User: Which surface of the target does this nanobody cover? The target is Prophage PssSM-01 from Pseudomonas, possibly a single domain of it.

Target: MENKVVIKAEMSSEQASALLASLKSEYSAALNEHWYADTYRYVPEQDRHTAIVLKNPAMGAQRRLIGALTYSLKTAK

Starting nanobody: QLQLVESGGGLVQAGGSMRLSCAASRNIAFFVVGWHRQAPGKQRELVAKILLGSTDYADSVKGRFTISRDNTKNTVYLQMNSLKVEDTAVYYCAALDYFTDDLYWGQGTQVTVSS

Modelled complex:
Amino acid sequence: MENKVVIKAEMSSEQASALLASLKSEYSAALNEHWYADTYRYVPEQDRHTAIVLKNPAMGAQRRLIGALTYSLKTAK
Amino acid sequence: QLQLVESGGGLVQAGGSMRLSCAASRNIAFFVVGWHRQAPGKQRELVAKILLGSTDYADSVKGRFTISRDNTKNTVYLQMNSLKVEDTAVYYCAALDYFTDDLYWGQGTQVTVSS
Repeated sequence: MENKVVIKAEMSSEQASALLASLKSEYSAALNEHWYADTYRYVPEQDRHTAIVLKNPAMGAQRRLIGALTYSLKTAK
Repeated sequence: QLQLVESGGGLVQAGGSMRLSCAASRNIAFFVVGWHRQAPGKQRELVAKILLGSTDYADSVKGRFTISRDNTKNTVYLQMNSLKVEDTAVYYCAALDYFTDDLYWGQGTQVTVSS
């Protein structure tokens, strides 16, 4: 059974936006690096994104942070 | 495109329970989905959200409301218990595809809590 790590951090909207941009850039770069690699090219394209994230835990964490930051920024009004 | 349809609202007595549903027109398993509410004369506020199994709640509803997701039905629920008159509002479902930054809103469902 896998333990969870719970983090609560407050930041300004300016800090959140800057971090979000950085996370999205790093995530996209990592995804592009893996997409055509021999490890993943035989995975059907509809499943390949999920397969890559499953094998790369840091991308999974980035995905969660990107979602949380984006939602908070877009719905804060 | 994504369509969201809320249902389950209506009139309920204080202390009662109600379950709202937000049905999506396609798979939203990896979307951020939230419930928001807007009472007359007030700004819309976040009530609850769910992202990949992690949930978050407004302080005013913690312990009384539960958000959950059934990915086989592309549906997100808001279980509301111990309802108070101040919970009276139009409740909106929102879903975000955070890779495309597309944010989708439902039309809302009225919840009225009578004393």

Reply: It covers a helical face running from target R63 to T75, with K24 and Y27 alongside. Basic side chains, R63, R64 and K74, flank a middle stretch containing I66, G67, T70 and Y71. Numbering is sequential along each chain and follows no antibody scheme. Every structure and change in binding discussed here comes from computation, not from experiment.

User: What happens with Y98F and D101Y together in the binder's CDR3?

Reply: The pair is predicted to boost binding. Binder Y98 hydrogen-bonds to target R63 and lies against R63, I66, G67 and T70, whereas F98, lacking the hydroxyl, touches only R63 and G67. Y101 gives up the aspartate's salt bridge to target K24, rests against K24, I66 and T70, and keeps a backbone hydrogen bond to K74. Binder W105 also reaches target T75. Added packing may outweigh the lost polar contacts, but neither mutation can be credited alone. This candidate becomes the running best.

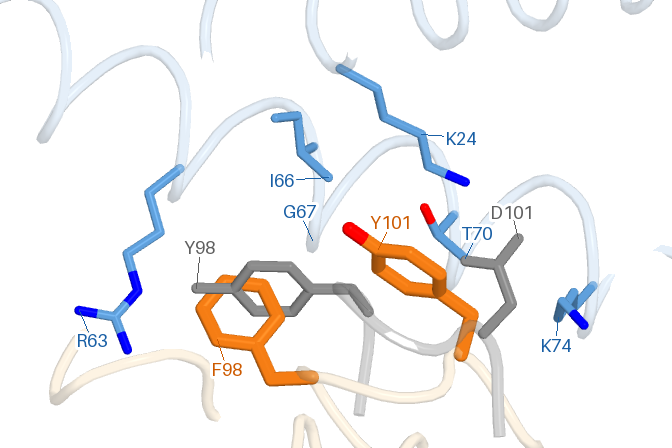
Y98F and D101Y near target K24, R63, I66, T70 and K74, with old side chains gray, new ones orange and target residues blue. Only one of the repeated predictions is pictured each time, with dashes for its possible hydrogen bonds; the text follows the consensus of the predictions, so the two can differ.

User: And L103Y, further along CDR3?

Reply: Predicted affinity is much lower, so the leucine stays. It sits against target K74 and T75, and with tyrosine there the nanobody cannot be placed reliably. Leucine's shape may suit this spot better than a long, rigid ring.

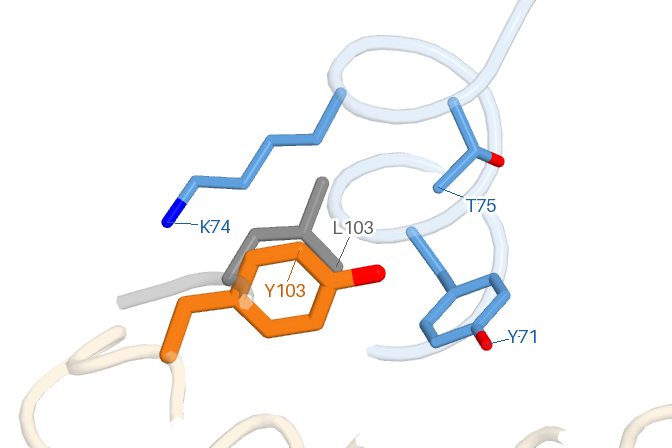
L103Y beside target Y71, K74 and T75.

User: What does L51F do in CDR2?

Reply: It raises predicted affinity and is carried forward. Like leucine, the phenylalanine contacts target R64 and G67 and makes a backbone hydrogen bond to R64, though it loses A68. Glycine leaves a helix surface open, and a broad hydrophobic ring plausibly covers it well. Elsewhere, binder F98 gains target I66 and binder F99 gains target H49, while the binder's L52 and Y101 lose their packing against R64 and I66, respectively.

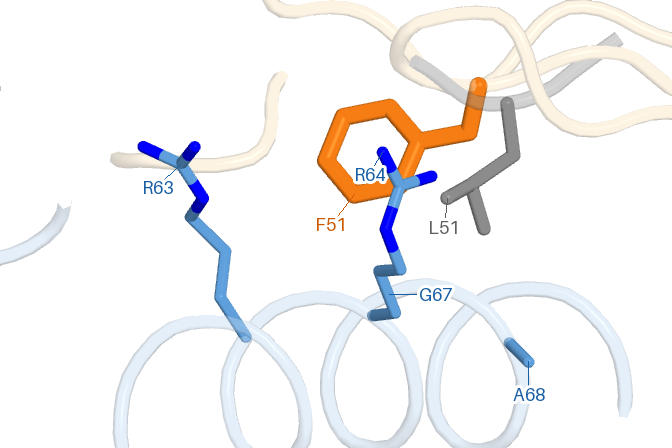
L51F with target R63, R64, G67 and A68.

User: How about K49F, also in CDR2?

Reply: Predicted binding is essentially unchanged. The lysine leans on target Y71, and phenylalanine touches both Y71 and A68, but binder F51 loses its backbone hydrogen bond to target R64. Gain and loss may cancel. The running best keeps K49.

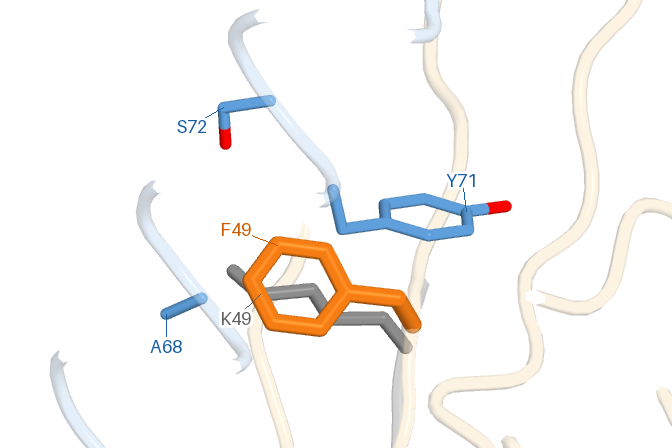
K49F near target A68, Y71 and S72.

User: What comes of G34Y in CDR1?

Reply: This mutation is predicted to diminish binding sharply and is dropped. The glycine's backbone hydrogen-bonds to target Y71, while the tyrosine candidate has no dependable bound arrangement. With the target so close to the backbone, there is probably little room for a side chain.

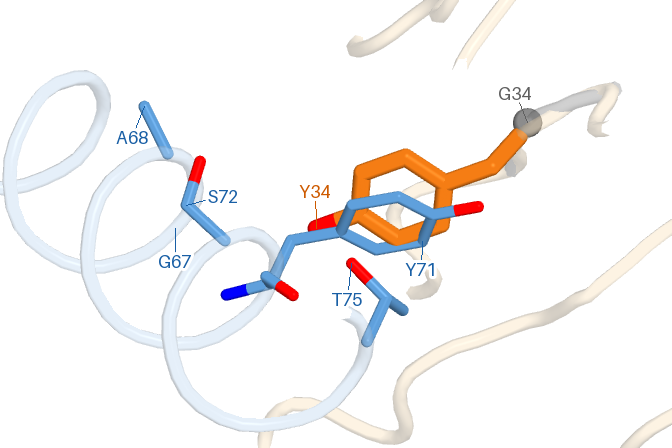
G34Y laid onto the earlier design's pose, with target G67, A68, Y71, S72 and T75.

User: And F98P in CDR3?

Reply: Predicted affinity falls steeply. F98 nestles against target R63 and I66, whereas proline makes no lasting contact, although binder L52 regains its packing against target R64. Losing the ring probably costs useful surface, and proline's constrained backbone may also reshape the loop. F98 remains.

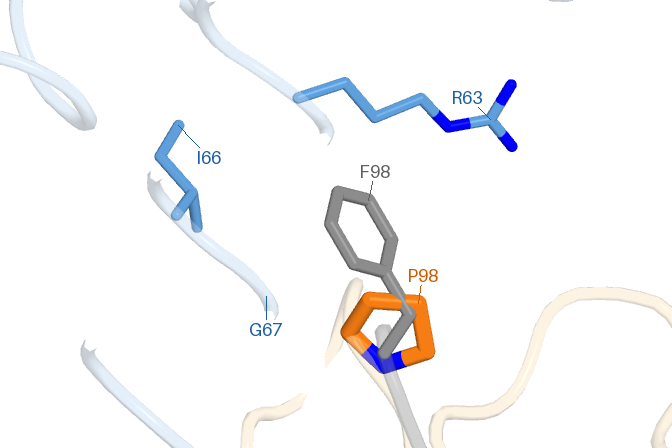
F98P beside target R63, I66 and G67.

User: What if A94M and L103V are combined in CDR3?

Reply: Together they are predicted to diminish binding greatly, and neither is kept. Binder A94 only grazes target Y71, and L103 meets target K74 and T75. The candidate yields no trustworthy complex. Methionine could crowd the interface or valine could fall short of its partners, but their effects cannot be separated.

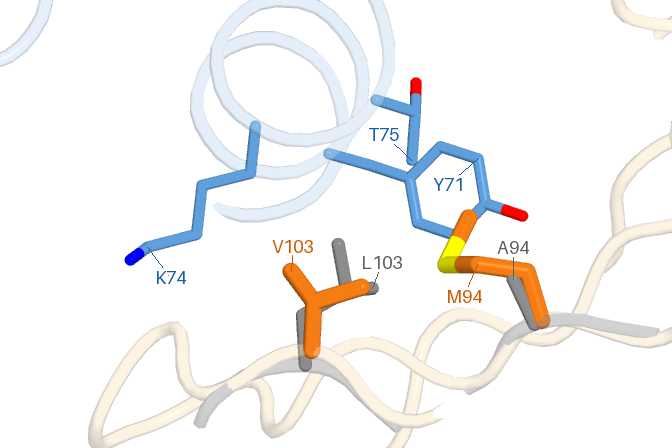
A94M and L103V laid onto the earlier design's pose, near target Y71, K74 and T75.

User: How do T100I and Y101D fare in the same loop?

Reply: Predicted affinity is lower, so the running best stands. Neither threonine nor isoleucine at binder position 100 holds a contact. Aspartate at 101 replaces the ring's packing against target K24 with a salt bridge, while retaining the T70 contact and the backbone hydrogen bond to K74. These contacts do not clearly explain the decline or assign it to either mutation.

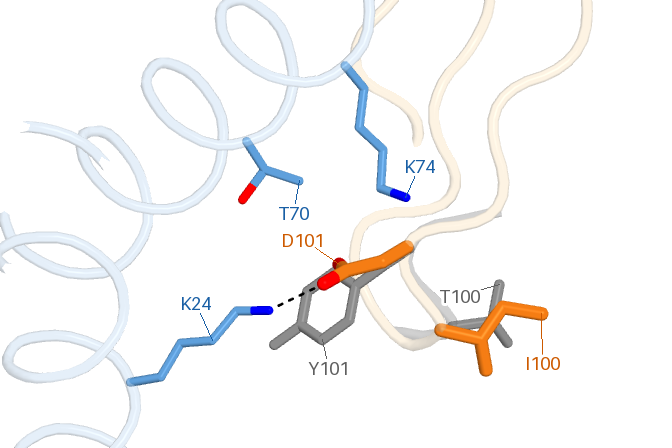
T100I and Y101D with target K24, T70 and K74.

User: What about F30N in CDR1?

Reply: F30N is predicted to boost binding. In the running best the phenylalanine merely brushes target R63, whereas asparagine forms a hydrogen bond with it. An amide oxygen is a natural acceptor for arginine, which likely makes it more useful than a loosely placed ring. Binder L52 regains packing against target R64, and binder F51 loses its backbone bond to that residue. N30 joins the running best.

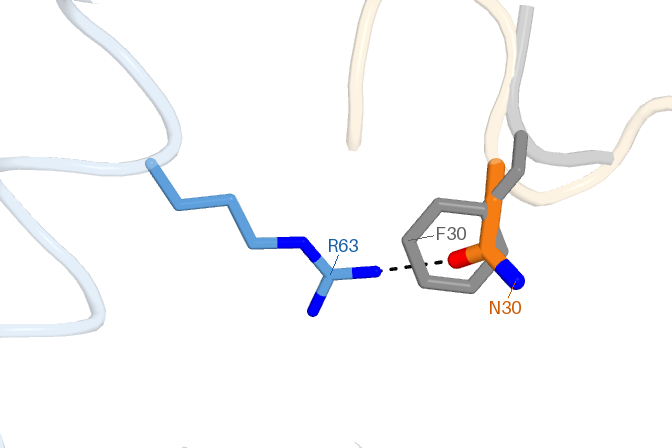
F30N next to target R63.

User: What does G34V give in that loop?

Reply: It gives far lower predicted affinity, and glycine is retained. Where G34 offers a backbone hydrogen bond to target Y71, the valine candidate settles into no convincing pose. Even a modest branched side chain seems too much for this space.

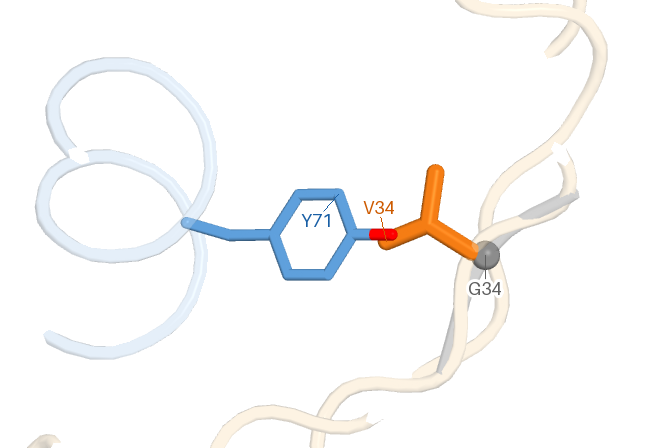
G34V laid onto the earlier design's pose, beside target Y71.

User: And L52Y in CDR2?

Reply: This candidate is predicted to diminish binding and is set aside. Leucine lies across target R63 and R64, while tyrosine keeps the backbone hydrogen bond to R64 but packs only against R63. The hydrogen bonds from binder N30 to R63 and binder S54 to R64 both disappear. The larger ring may disturb these neighbors, and new packing by binder K49 on target A68 and by S54 on R64 apparently does not compensate.

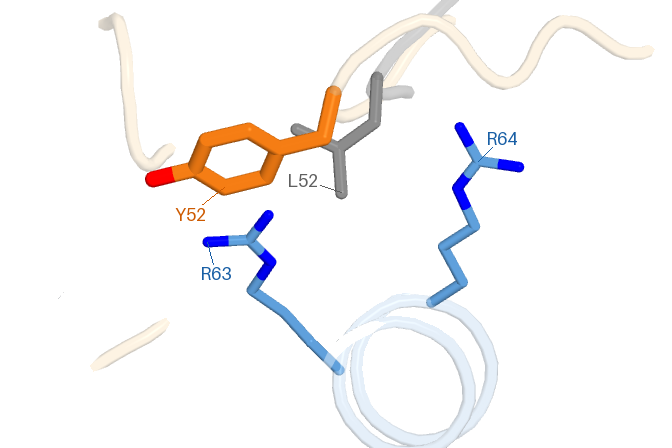
L52Y with target R63 and R64.

User: What is the result of F98W with L103E in CDR3?

Reply: Predicted affinity drops a long way, so both are discarded. In the running best, F98 touches target Y27, R63 and I66, and L103 touches target K74 and T75. The candidate's placement is too uncertain to read contacts from. Tryptophan may be too bulky, or glutamate a poor replacement for nonpolar packing even beside a lysine, or both.

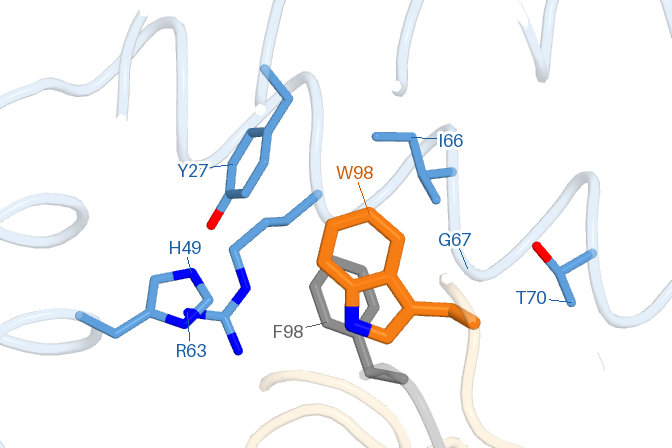
F98W among target Y27, H49, R63, I66, G67 and T70.

User: How about F31L in CDR1 with Y101D in CDR3?

Reply: Predicted binding stays about level, and the running best is unchanged. Binder position 31 has no persistent contact with either residue. D101 forms the salt bridge to target K24 and keeps the backbone bond to K74, but lacks the tyrosine's packing against K24 and T70. That may be an even trade, although F31L could contribute indirectly.

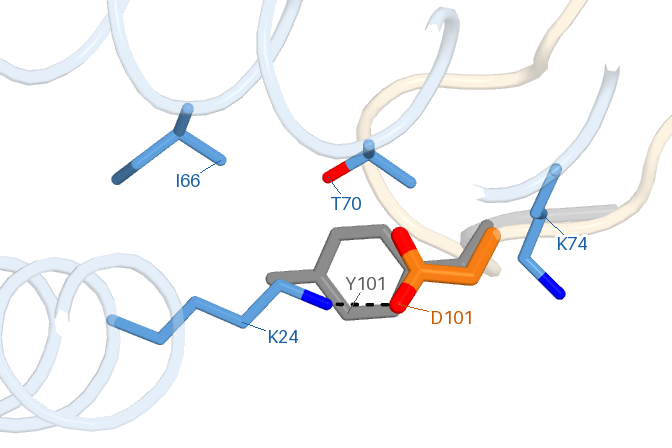
Y101D near target K24, I66, T70 and K74.

User: What does Y101G do alone?

Reply: It makes little difference to predicted affinity. Glycine loses the packing against target K24 and T70, and binder L96 loses contact with target K74, yet the backbone hydrogen bond from position 101 to K74 survives. This suggests that the tyrosine ring is dispensable here. With no gain, Y101 stays.

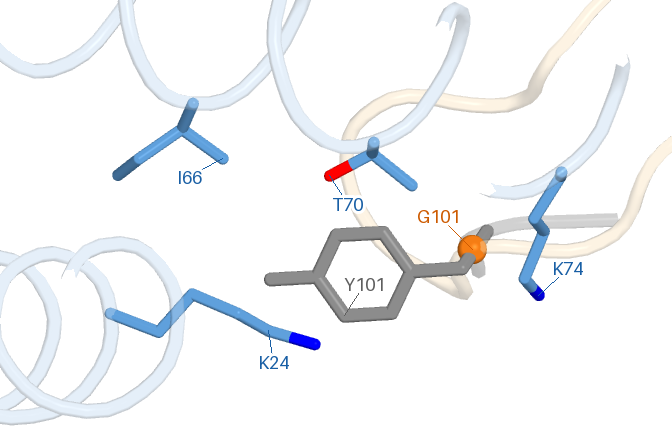
Y101G with target K24, I66, T70 and K74.

User: And G34W in CDR1?

Reply: Tryptophan is predicted to diminish binding severely and is not adopted. Glycine's backbone bonds to target Y71, but no credible complex emerges for this candidate. Tyrosine, valine and tryptophan all fare alike, supporting the inference that this site is too tight for them.

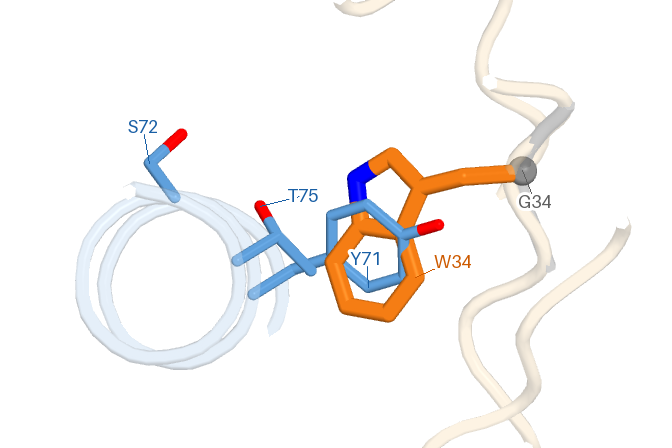
G34W laid onto the earlier design's pose, with target Y71, S72 and T75.

User: What follows from S54N in CDR2?

Reply: Predicted affinity holds roughly steady. Serine hydrogen-bonds to target R64, and asparagine bonds to both R64 and target K4. The added bond may be worth little because such polar groups also bond readily to water. S54 is kept.

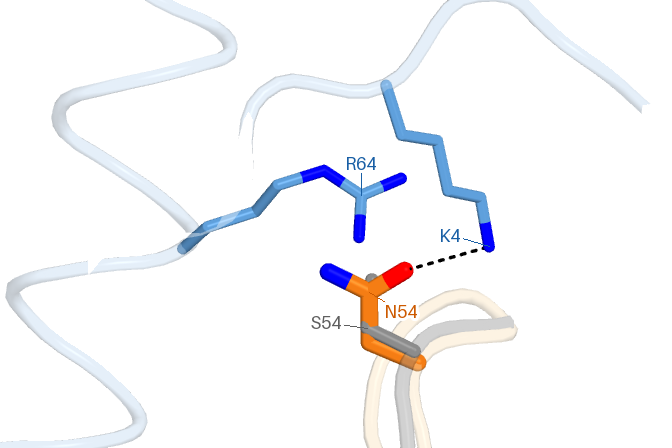
S54N beside target K4 and R64.

User: How does A94F with Y101K fare in CDR3?

Reply: The combination has much lower predicted affinity and is not carried forward. Binder A94 rests against target Y71, and Y101 meets target K24, T70 and K74. With both mutated, no reliable pose is found. Phenylalanine might collide with Y71, and lysine might be repelled by K24 and K74, but neither cause is isolated.

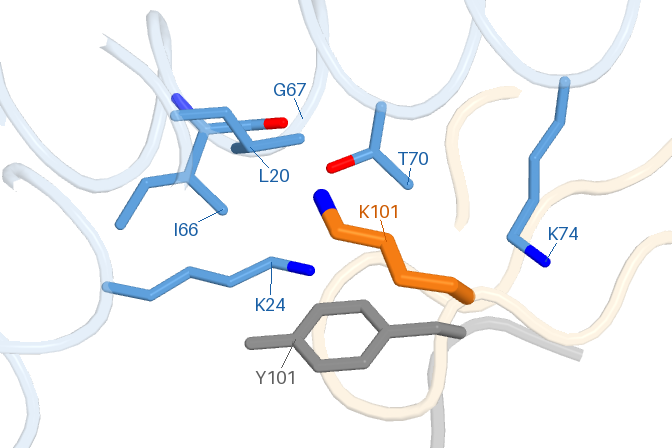
Y101K laid onto the earlier design's pose, near target L20, K24, I66, T70 and K74.

User: What about F51T in CDR2?

Reply: It is predicted to diminish binding substantially, so F51 remains. The ring covers target R63, R64 and G67, while threonine maintains no contact. Binder L52 and S54 also lose their hold on R64, and the only gain is binder F98 touching G67. Taken with the leucine comparison, this suggests that a large hydrophobic side chain at 51 seats the surrounding loop.

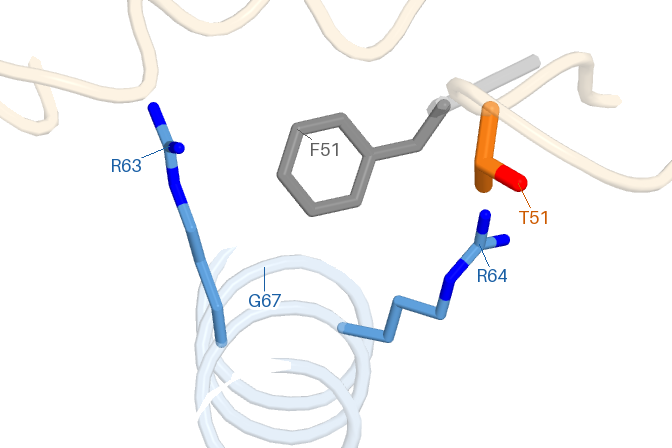
F51T with target R63, R64 and G67.

User: Which design is best overall?

Reply: It is the one carrying F30N, L51F, Y98F and D101Y. Its predicted affinity is far higher than the starting nanobody's, and its interface is modelled with confidence.

Its sequence is: QLQLVESGGGLVQAGGSMRLSCAASRNIANFVVGWHRQAPGKQRELVAKIFLGSTDYADSVKGRFTISRDNTKNTVYLQMNSLKVEDTAVYYCAALDFFTYDLYWGQGTQVTVSS

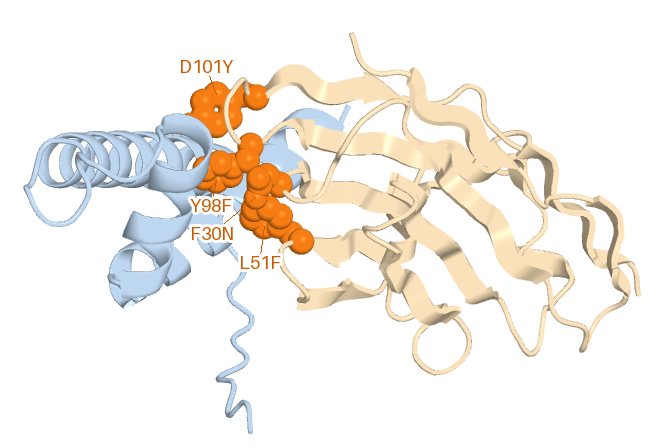
The whole final complex, with the target pale blue, the binder pale orange and side chains that differ from the start as orange spheres.

User: So what does this target want from a binder?

Reply: Around target R63, R64 and G67, the predictions favor hydrophobic cover bordered by hydrogen bonds. That means phenylalanine at binder position 51, leucine over tyrosine at 52, asparagine at 30, and serine or asparagine at 54. At 98 they favor phenylalanine over proline, with the ring reaching target Y27, R63 and I66.

Around target Y71, K74 and T75, they favor preserving a close fit, with glycine at binder position 34 and leucine at 103. Alanine at 94 also looks prudent, though its replacements appear only in paired mutations. Binder V32, H36 and L96 contact this region too, but are never varied. Position 101 is more forgiving, since tyrosine, aspartate and glycine all keep its backbone bond to target K74, and position 49 accepts lysine or phenylalanine.

The changes the predictions most clearly warn against are added bulk at 34, a small polar residue at 51, proline at 98 and tyrosine at 103.